Client: The target is Halobacterial output domain-containing protein: MPRPKDDFDTLYPYRLYDPEDVLAEDTMYTVPEIARLLQGLDPETQLDADTEDRIVVWTVPWLMSHADELVINDPEGDEPGYFGVQSSSRPADDIPEGADE

The starting antibody Fv, with heavy (HC) and light (LC) chains each numbered sequentially, is: VH: DVQLQESGPSLVKPSQTLSLTCSVTGDPNIYTAWSWIRKFPGNRLEYMGYVSYSGNAEYNPSLKSRISITRDTSKNQYYLDLNSVTTEDTATYYCANFLGEYWGQGTLVTVSA VL: DIVLTQSPATLSVTPGNSVSLSCRASQSVSAWFHWYQQKSHESPRLLIKFVNQRASGIPSRFSGSGSGTDFTLSINSVETEDFGMYFCQQMTFDQTTFGGGTKLEIK

The predicted pose of the binder on its target:
């Protein structure tokens, strides 16, 4: 799918987003939905199969790189796997473990 | 524990088709794409292409006219076919996942009359 | 075509010393830039992903930096297990290419 040249500086993979930049705090997403979000699209945007495949292929490394920052709900039966940001990223109560490294 | 292993012939004659299989064990993400990479004598690496989770492939433009990368999801196997080989296709062939986190052990293929 | 040129081709070092390996791209590349190590008789091993992120299990003596066309792999206090080949890689939608490699060997 051709895209305007001006989009390239802000779209994945050219810009590596943090999960908080693309995932809403109270929402869980499937891999194809995250792939859309990384491209600046609504999570339910209709895409042809070849386009979806390509953006998903590039999304998987992003997910693996952020796995320890994400809440993961494994696939079960006909339900796909889901990913979301950890709610403990709130600043008010979260002191003990995020401070060291 | 994800493990990959290449298999196929170690000797192929010029003009024939090189056919290799990558067998994957373990539990990778179902959306994972799988790549083929080769290393020539002299330590030069060449990315050959990948096949996506749905079976679509993308190829190195220099190989596009004679390469095919495919998968059999039920066997968790990925295949490389390289047509019309010459002695310049002599290399060690590797399969890997898209980001290169997991690699097979590699298989040396010699193209010789 | 995006060409990655690694320099030097061979780098001799005494264990304990620090080194830097260079990779230069023929045109600007994205943050999808990675480094691999390959020891004799082994498969490539991902060291650094996305310019500066160590892959799982990689010691902190390895670090990456750079942007655009110039990228560096640094190894602080080289150990005997570090000898071997090092390759840079860039990925774009239609091209994935490797550098020609740098051989790190004992001095």
């Amino acid at each position: 799918m051709p895209r305007p040249k001006d989009d390239f500086d802000t779209l994945y993979p050219y810009r590596l987003y943090d999960p908080e930049d693309v995932l809403a705090e109270d929402t869980m997403y499937t891999v194809p939905e995250i792939a859309r979000l990384l491209q600046g699209l609504d999570p339910e945007t209709q895409l042809d199969a070849d386009t979806e495949d390509r953006i998903v292929v590039w999304t998987v490394p992003w997910l693996m790189s952020h796995a320890d920052e994400l809440v993961i709900n494994d696939p079960e039966g006909d339900e796909p796997g889901y990913f979301g940001v950890q709610s403990s990223s709130r600043p008010a109560d979260d002191i003990p473990e995020g401070a060291d490294e | 524990d994800v493990q990959l292993q290449e298999s196929g012939p170690s000797l192929v004659k010029p003009s024939q088709t090189l056919s290799l299989t990558c067998s994957v064990t373990g539990d990778p993400n179902i959306y994972t794409a799988w790549s083929w990479i080769r290393k020539f004598p002299g330590n030069r690496l060449e990315y050959m292409g990948y096949v996506s989770y749905s079976g679509n492939a993308e190829y190195n433009p220099s190989l596009k006219s004679r390469i095919s990368i495919t998968r059999d999801t039920s066997k968790n196997q990925y295949y490389l076919d390289l047509n019309s080989v010459t002695t310049e296709d002599t290399a060690t062939y590797y399969c890997a996942n898209f980001l290169g986190e997991y690699w097979g052990q590699g298989t040396l293929v010699t193209v010789s009359a | 075509d995006i060409v990655l040129t690694q320099s030097p081709a061979t780098l001799s070092v005494t264990p304990g010393n620090s080194v830097s390996l260079s990779c230069r791209a023929s045109q600007s590349v994205s943050a999808w830039f990675h480094w691999y190590q390959q020891k004799s008789h082994e498969s490539p091993r991902l060291l650094i992903k996305f310019v500066n992120q160590r892959a799982s299990g990689i010691p902190s003596r390895f670090s990456g930096s750079g942007s655009g066309t110039d990228f560096t792999l640094s190894i602080n206090s080289v150990e005997t297990e570090d000898f071997g080949m090092y390759f840079c890689q860039q990925m774009t939608f239609d091209q994935t290419t490797f550098g020609g490699g740098t051989k790190l060997e004992i001095k």

Consultant: Every structure and outcome here is a computed prediction, with no experimental test behind it.

Client: The first step changes N to F at HC position 29. Is that variant a stronger binder than the starting design?

Consultant: Yes, it is predicted to be stronger, and it becomes the working design. HC N29 only grazes target V60, whereas phenylalanine settles against target V31, V60, L63, M64 and F83. The ring probably covers a hydrophobic patch that the small, polar asparagine leaves mostly unused.

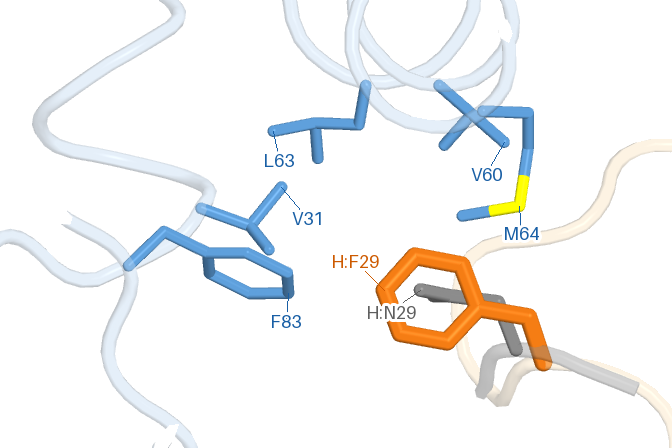
N to F at HC position 29, with the old side chain gray, the new one orange, and target V31, V60, L63, M64 and F83 blue. Dashes in these pictures mark polar contacts in a single prediction; the description keeps to bonds found in a majority of the models.

Client: If we change Y to R at HC position 53, would you call the result stronger or weaker?

Consultant: Weaker, by prediction, so tyrosine stays. Its ring lies against target D53, V56 and V57, while arginine merely brushes D53. HC S54 and N56 gain hydrogen bonds to that aspartate, but these apparently cannot replace the lost packing.

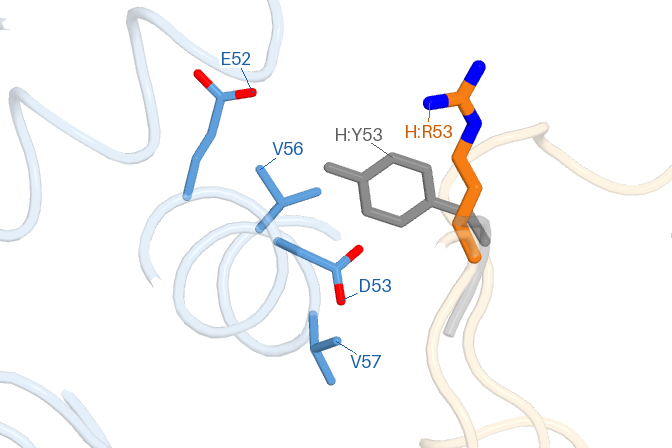
Y to R at HC position 53, beside target E52, D53, V56 and V57.

Client: Tell me if E to R at HC position 101 compromises binding.

Consultant: Yes, predicted binding is badly compromised. HC E101 only skims target M64, and arginine finds no lasting partner. LC F50 gains contact with target S65, but HC F29 loses target L63 and M64, and HC N56 loses its packing against target D53. The charge reversal may therefore act indirectly, unsettling the hydrophobic patch.

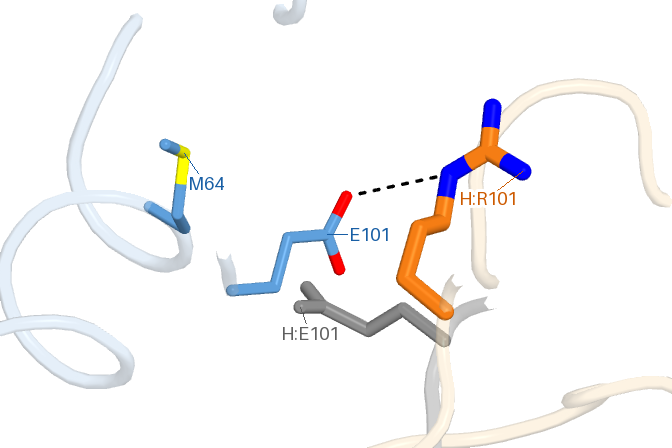
E to R at HC position 101, with the target's M64 and its own E101.

Client: Take E to Q at HC position 58 with L to Y at HC position 99. Is that stronger than the working design?

Consultant: No, it is predicted to be far weaker. In the working design, HC E58 forms a salt bridge with target R54, and HC L99 rests on target P61. The variant cannot be placed reliably, so its contacts are unknown. Either losing the charge or crowding the proline could be responsible.

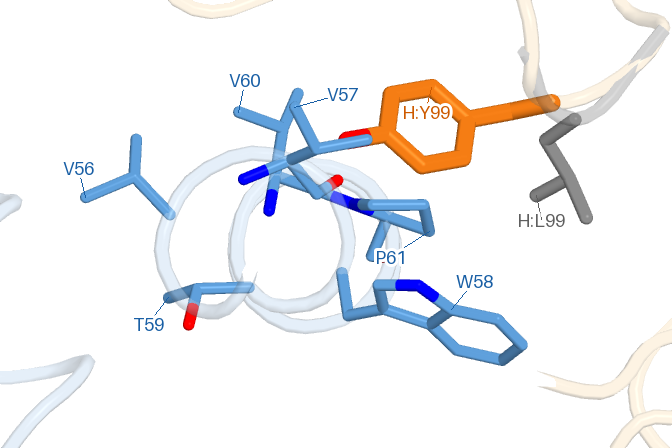
L to Y at HC position 99, with the variant overlaid on the earlier pose near target V56 through P61.

Client: Would you expect stronger or weaker binding from F to W at HC position 29?

Consultant: I expect weaker, so phenylalanine remains. Tryptophan still reaches target V60, L63, M64 and F83 but loses V31, and HC N56 stops packing against target D53. Since phenylalanine outperforms both asparagine and tryptophan, this patch seems to reward shape as well as hydrophobicity.

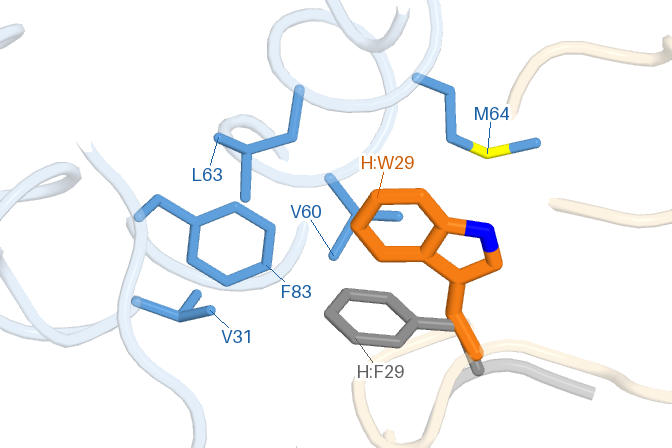
F to W at HC position 29, among target V31, V60, L63, M64 and F83.

Client: Does binding suffer from S to R at HC position 54 together with F to P at LC position 93?

Consultant: It doesn't; predicted binding strengthens, and both changes enter the working design. At HC position 54, serine's hydrogen bond to target D53 gives way to arginine packing against it, plausibly helped by their opposite charges. HC N56 now hydrogen-bonds to that aspartate, while it and HC Y53 stop packing there. At LC position 93, contact moves from target R54 to W58, whose aromatic face should suit a proline ring. Neither change is tried alone, so neither can take the credit.

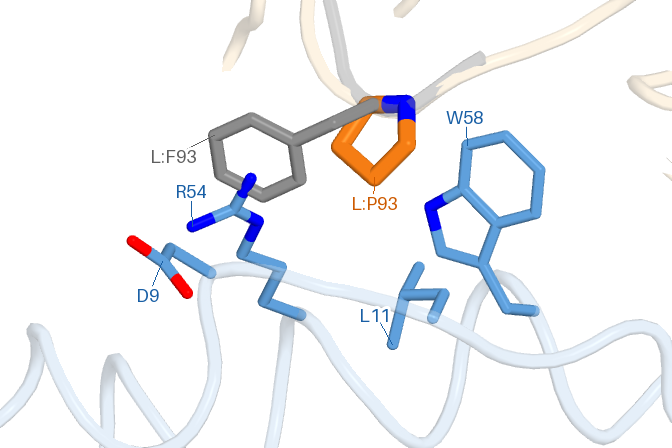
F to P at LC position 93, near target D9, L11, R54 and W58.

Client: Is a variant with F to Y at HC position 98 and S to R at LC position 30 a stronger binder?

Consultant: No, much weaker in the predictions, with no dependable bound arrangement. HC F98 normally nestles against target V57, W58 and P61, while LC S30 has no stable contact. A hydroxyl may be costly in that nonpolar setting, though the arginine could also contribute.

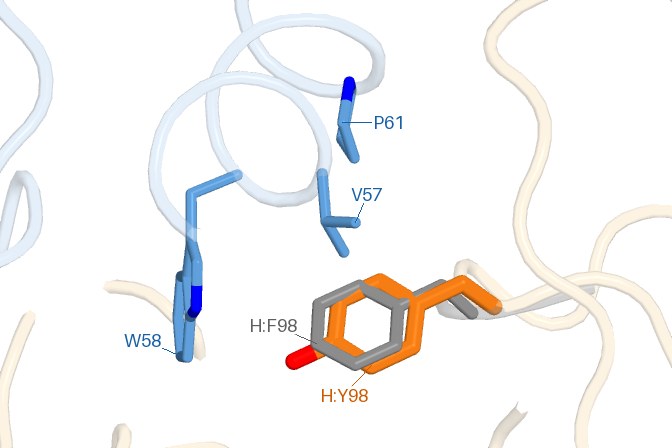
F to Y at HC position 98, with target V57, W58 and P61.

Client: With Y to W at HC position 53 and S to G at LC position 30, would you say stronger or weaker?

Consultant: Neither; modelled binding is comparable, and the working design stands. Tyrosine's packing against target V56 is exchanged for a hydrogen bond from tryptophan to target D53, perhaps an even trade. Neither serine nor glycine at LC position 30 holds a steady contact.

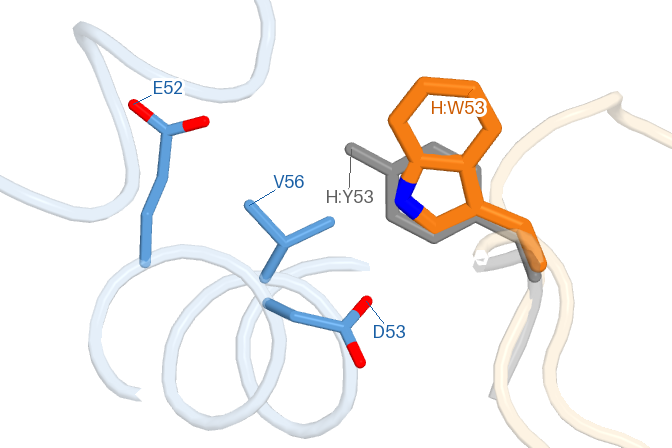
Y to W at HC position 53, alongside target E52, D53 and V56.

Client: Tell me if A to S at LC position 31, plus N to S at LC position 52, harms binding.

Consultant: No, predicted binding is intact, though without a gain the pair is not kept. Neither original residue engages the target consistently. LC S31 just reaches target L16 and LC S52 remains uninvolved, which fits small changes at the rim mattering little.

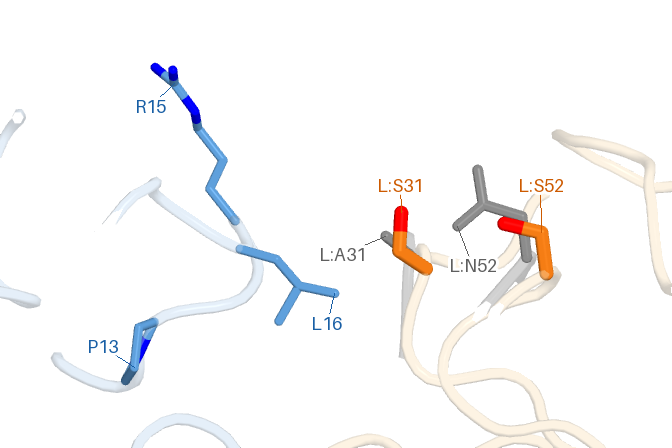
A to S at LC position 31 and N to S at LC position 52, with target P13, R15 and L16.

Client: Do F to M at LC position 50 and T to P at LC position 92 give a stronger binder?

Consultant: No, computed binding is far weaker. LC F50 sits against target P61, whereas methionine meets target L16 instead. LC P92 packs against target W58, which threonine hardly reaches. Losing the ring against P61 may outweigh that gain, or proline may distort its loop; this step cannot separate the two.

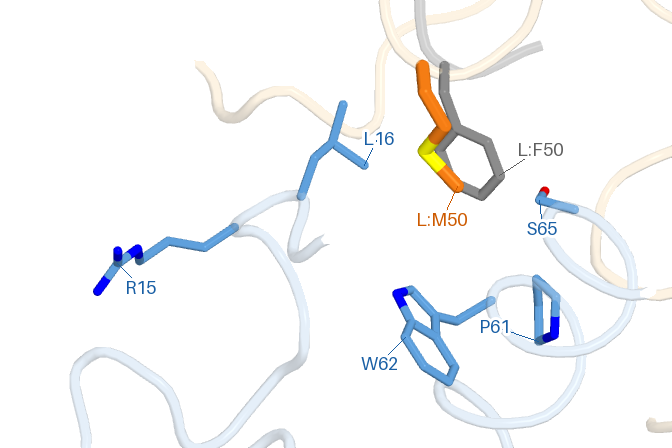
F to M at LC position 50, near target L16, P61, W62 and S65.

Client: Suppose we change A to F at HC position 33 and N to Y at LC position 52. Stronger or weaker?

Consultant: Weaker, by a large predicted margin, and no trustworthy placement emerges. HC A33 lies against target V57, while LC N52 has no regular partner. A ring may not fit where alanine's methyl group sits, but the tyrosine cannot be ruled out.

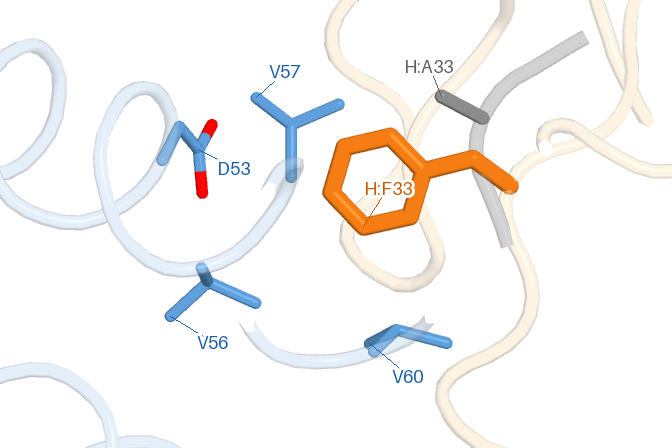
A to F at HC position 33, with target D53, V56, V57 and V60.

Client: Is binding compromised by Y to K at HC position 31 with F to Y at LC position 50?

Consultant: Yes, severely, according to the prediction. HC Y31 covers target V31, P32 and V56, but lysine only grazes target V60. HC F29 also loses target V60, L63 and F83, suggesting that HC Y31 helps seat it. Meanwhile, the change at LC position 50 trades target P61 for L16, so both chains give up contacts.

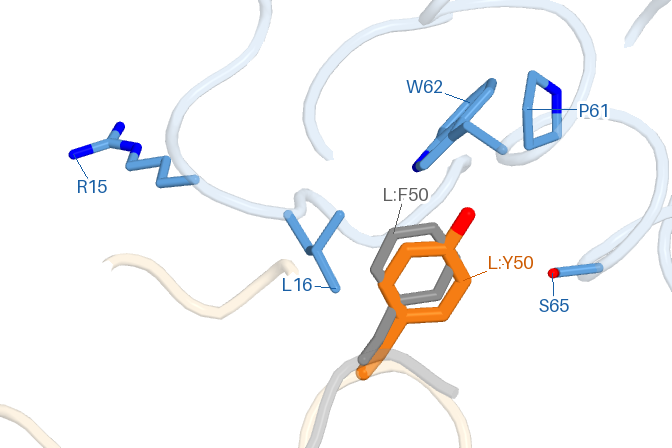
F to Y at LC position 50, beside target L16, P61, W62 and S65.

Client: Is the variant with F to R at both HC position 98 and LC position 50 stronger than the working design?

Consultant: No, it is expected to bind far more weakly, and its position on the target is uncertain. Both phenylalanines contact target P61, and HC F98 also meets target V57 and W58. Charged, flexible arginines are probably poor substitutes on so nonpolar a surface.

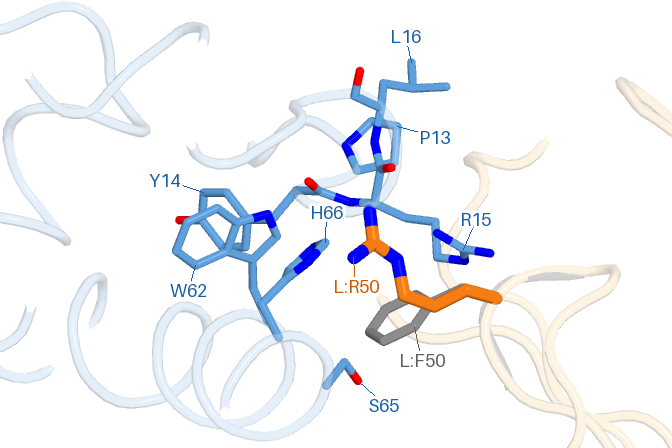
F to R at LC position 50, with the variant overlaid on the earlier pose near target L16, W62, S65 and H66.

Client: If we make Y to V at HC position 31 and R to K at HC position 54, which way does binding go?

Consultant: Much weaker, as modelled, and the binder shifts on the target. Valine keeps none of tyrosine's contacts with target V31, P32 and V56. Lysine only skims target E52 and D53, where arginine packs against D53. HC F29 loses target L63 and F83, and HC L99 loses target P61. Both replacements of HC Y31 thus coincide with a loosened HC F29, although each comes with a second change.

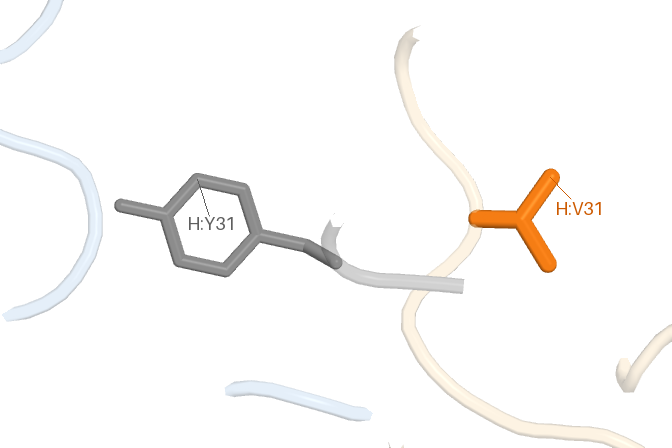
Y to V at HC position 31, with the old binder overlaid on the new pose and no target residue close enough to draw.

Client: Tell me if Q to Y at LC position 53 compromises binding.

Consultant: No, predicted binding is about the same, and the change is not adopted. Glutamine makes only glancing contact with target S65, and tyrosine has no steady contact, so there seems little to lose.

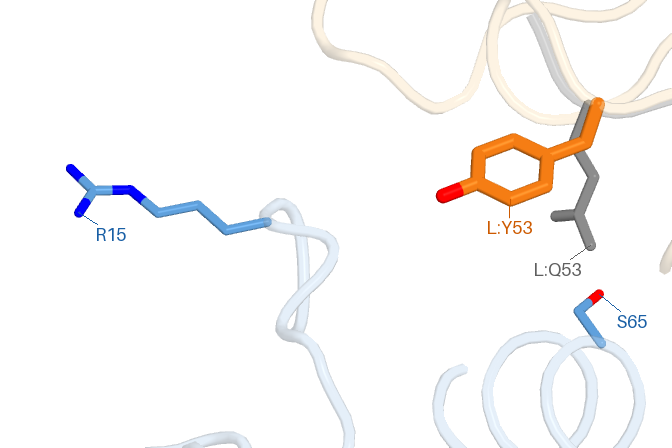
Q to Y at LC position 53, near target R15 and S65.

Client: Which design comes out best overall?

Consultant: The one carrying N to F at HC position 29, S to R at HC position 54 and F to P at LC position 93. It is predicted to bind far more strongly than the start, with a confidently modelled interface.

Its sequence is: VH: DVQLQESGPSLVKPSQTLSLTCSVTGDPFIYTAWSWIRKFPGNRLEYMGYVSYRGNAEYNPSLKSRISITRDTSKNQYYLDLNSVTTEDTATYYCANFLGEYWGQGTLVTVSA VL: DIVLTQSPATLSVTPGNSVSLSCRASQSVSAWFHWYQQKSHESPRLLIKFVNQRASGIPSRFSGSGSGTDFTLSINSVETEDFGMYFCQQMTPDQTTFGGGTKLEIK

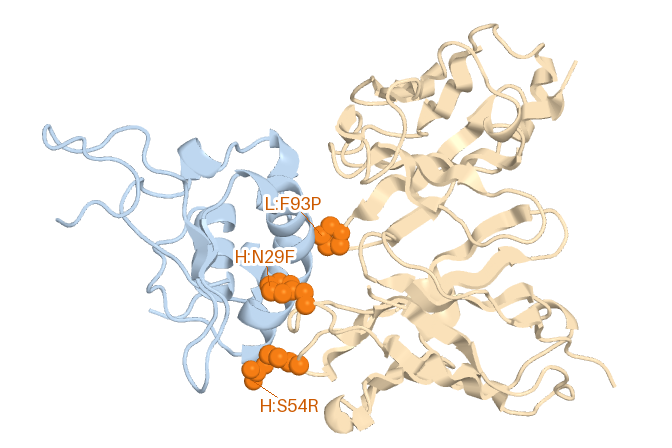
The whole final complex, with the target pale blue, the binder pale orange and side chains that differ from the start as orange spheres.

Client: What does this target want from a binder?

Consultant: The predictions favor well-fitted hydrophobic side chains against its helices. The clearest case is phenylalanine at HC position 29, covering target V31, V60, L63, M64 and F83, with tyrosine nearby at HC position 31. Around target V57, W58 and P61, the best design uses aromatics at HC Y50, HC F98, LC W32 and LC F50, and aliphatic groups at HC A33, HC L99, LC M91 and LC P93.

At target D53, the favored arrangement has hydrogen bonds from HC S52 and N56, packing from HC R54, and an aromatic at neighboring HC position 53. HC N56 also bonds to target D50, and LC K49 to target S65.

The predictions argue against tryptophan at HC position 29 and arginine at HC position 53 or 101. Less certainly, because the evidence comes from paired changes, they discourage enlarging HC A33 or L99, neutralizing HC E58, or replacing HC Y31, HC F98 or LC F50. For those two phenylalanines, even an added hydroxyl looks risky.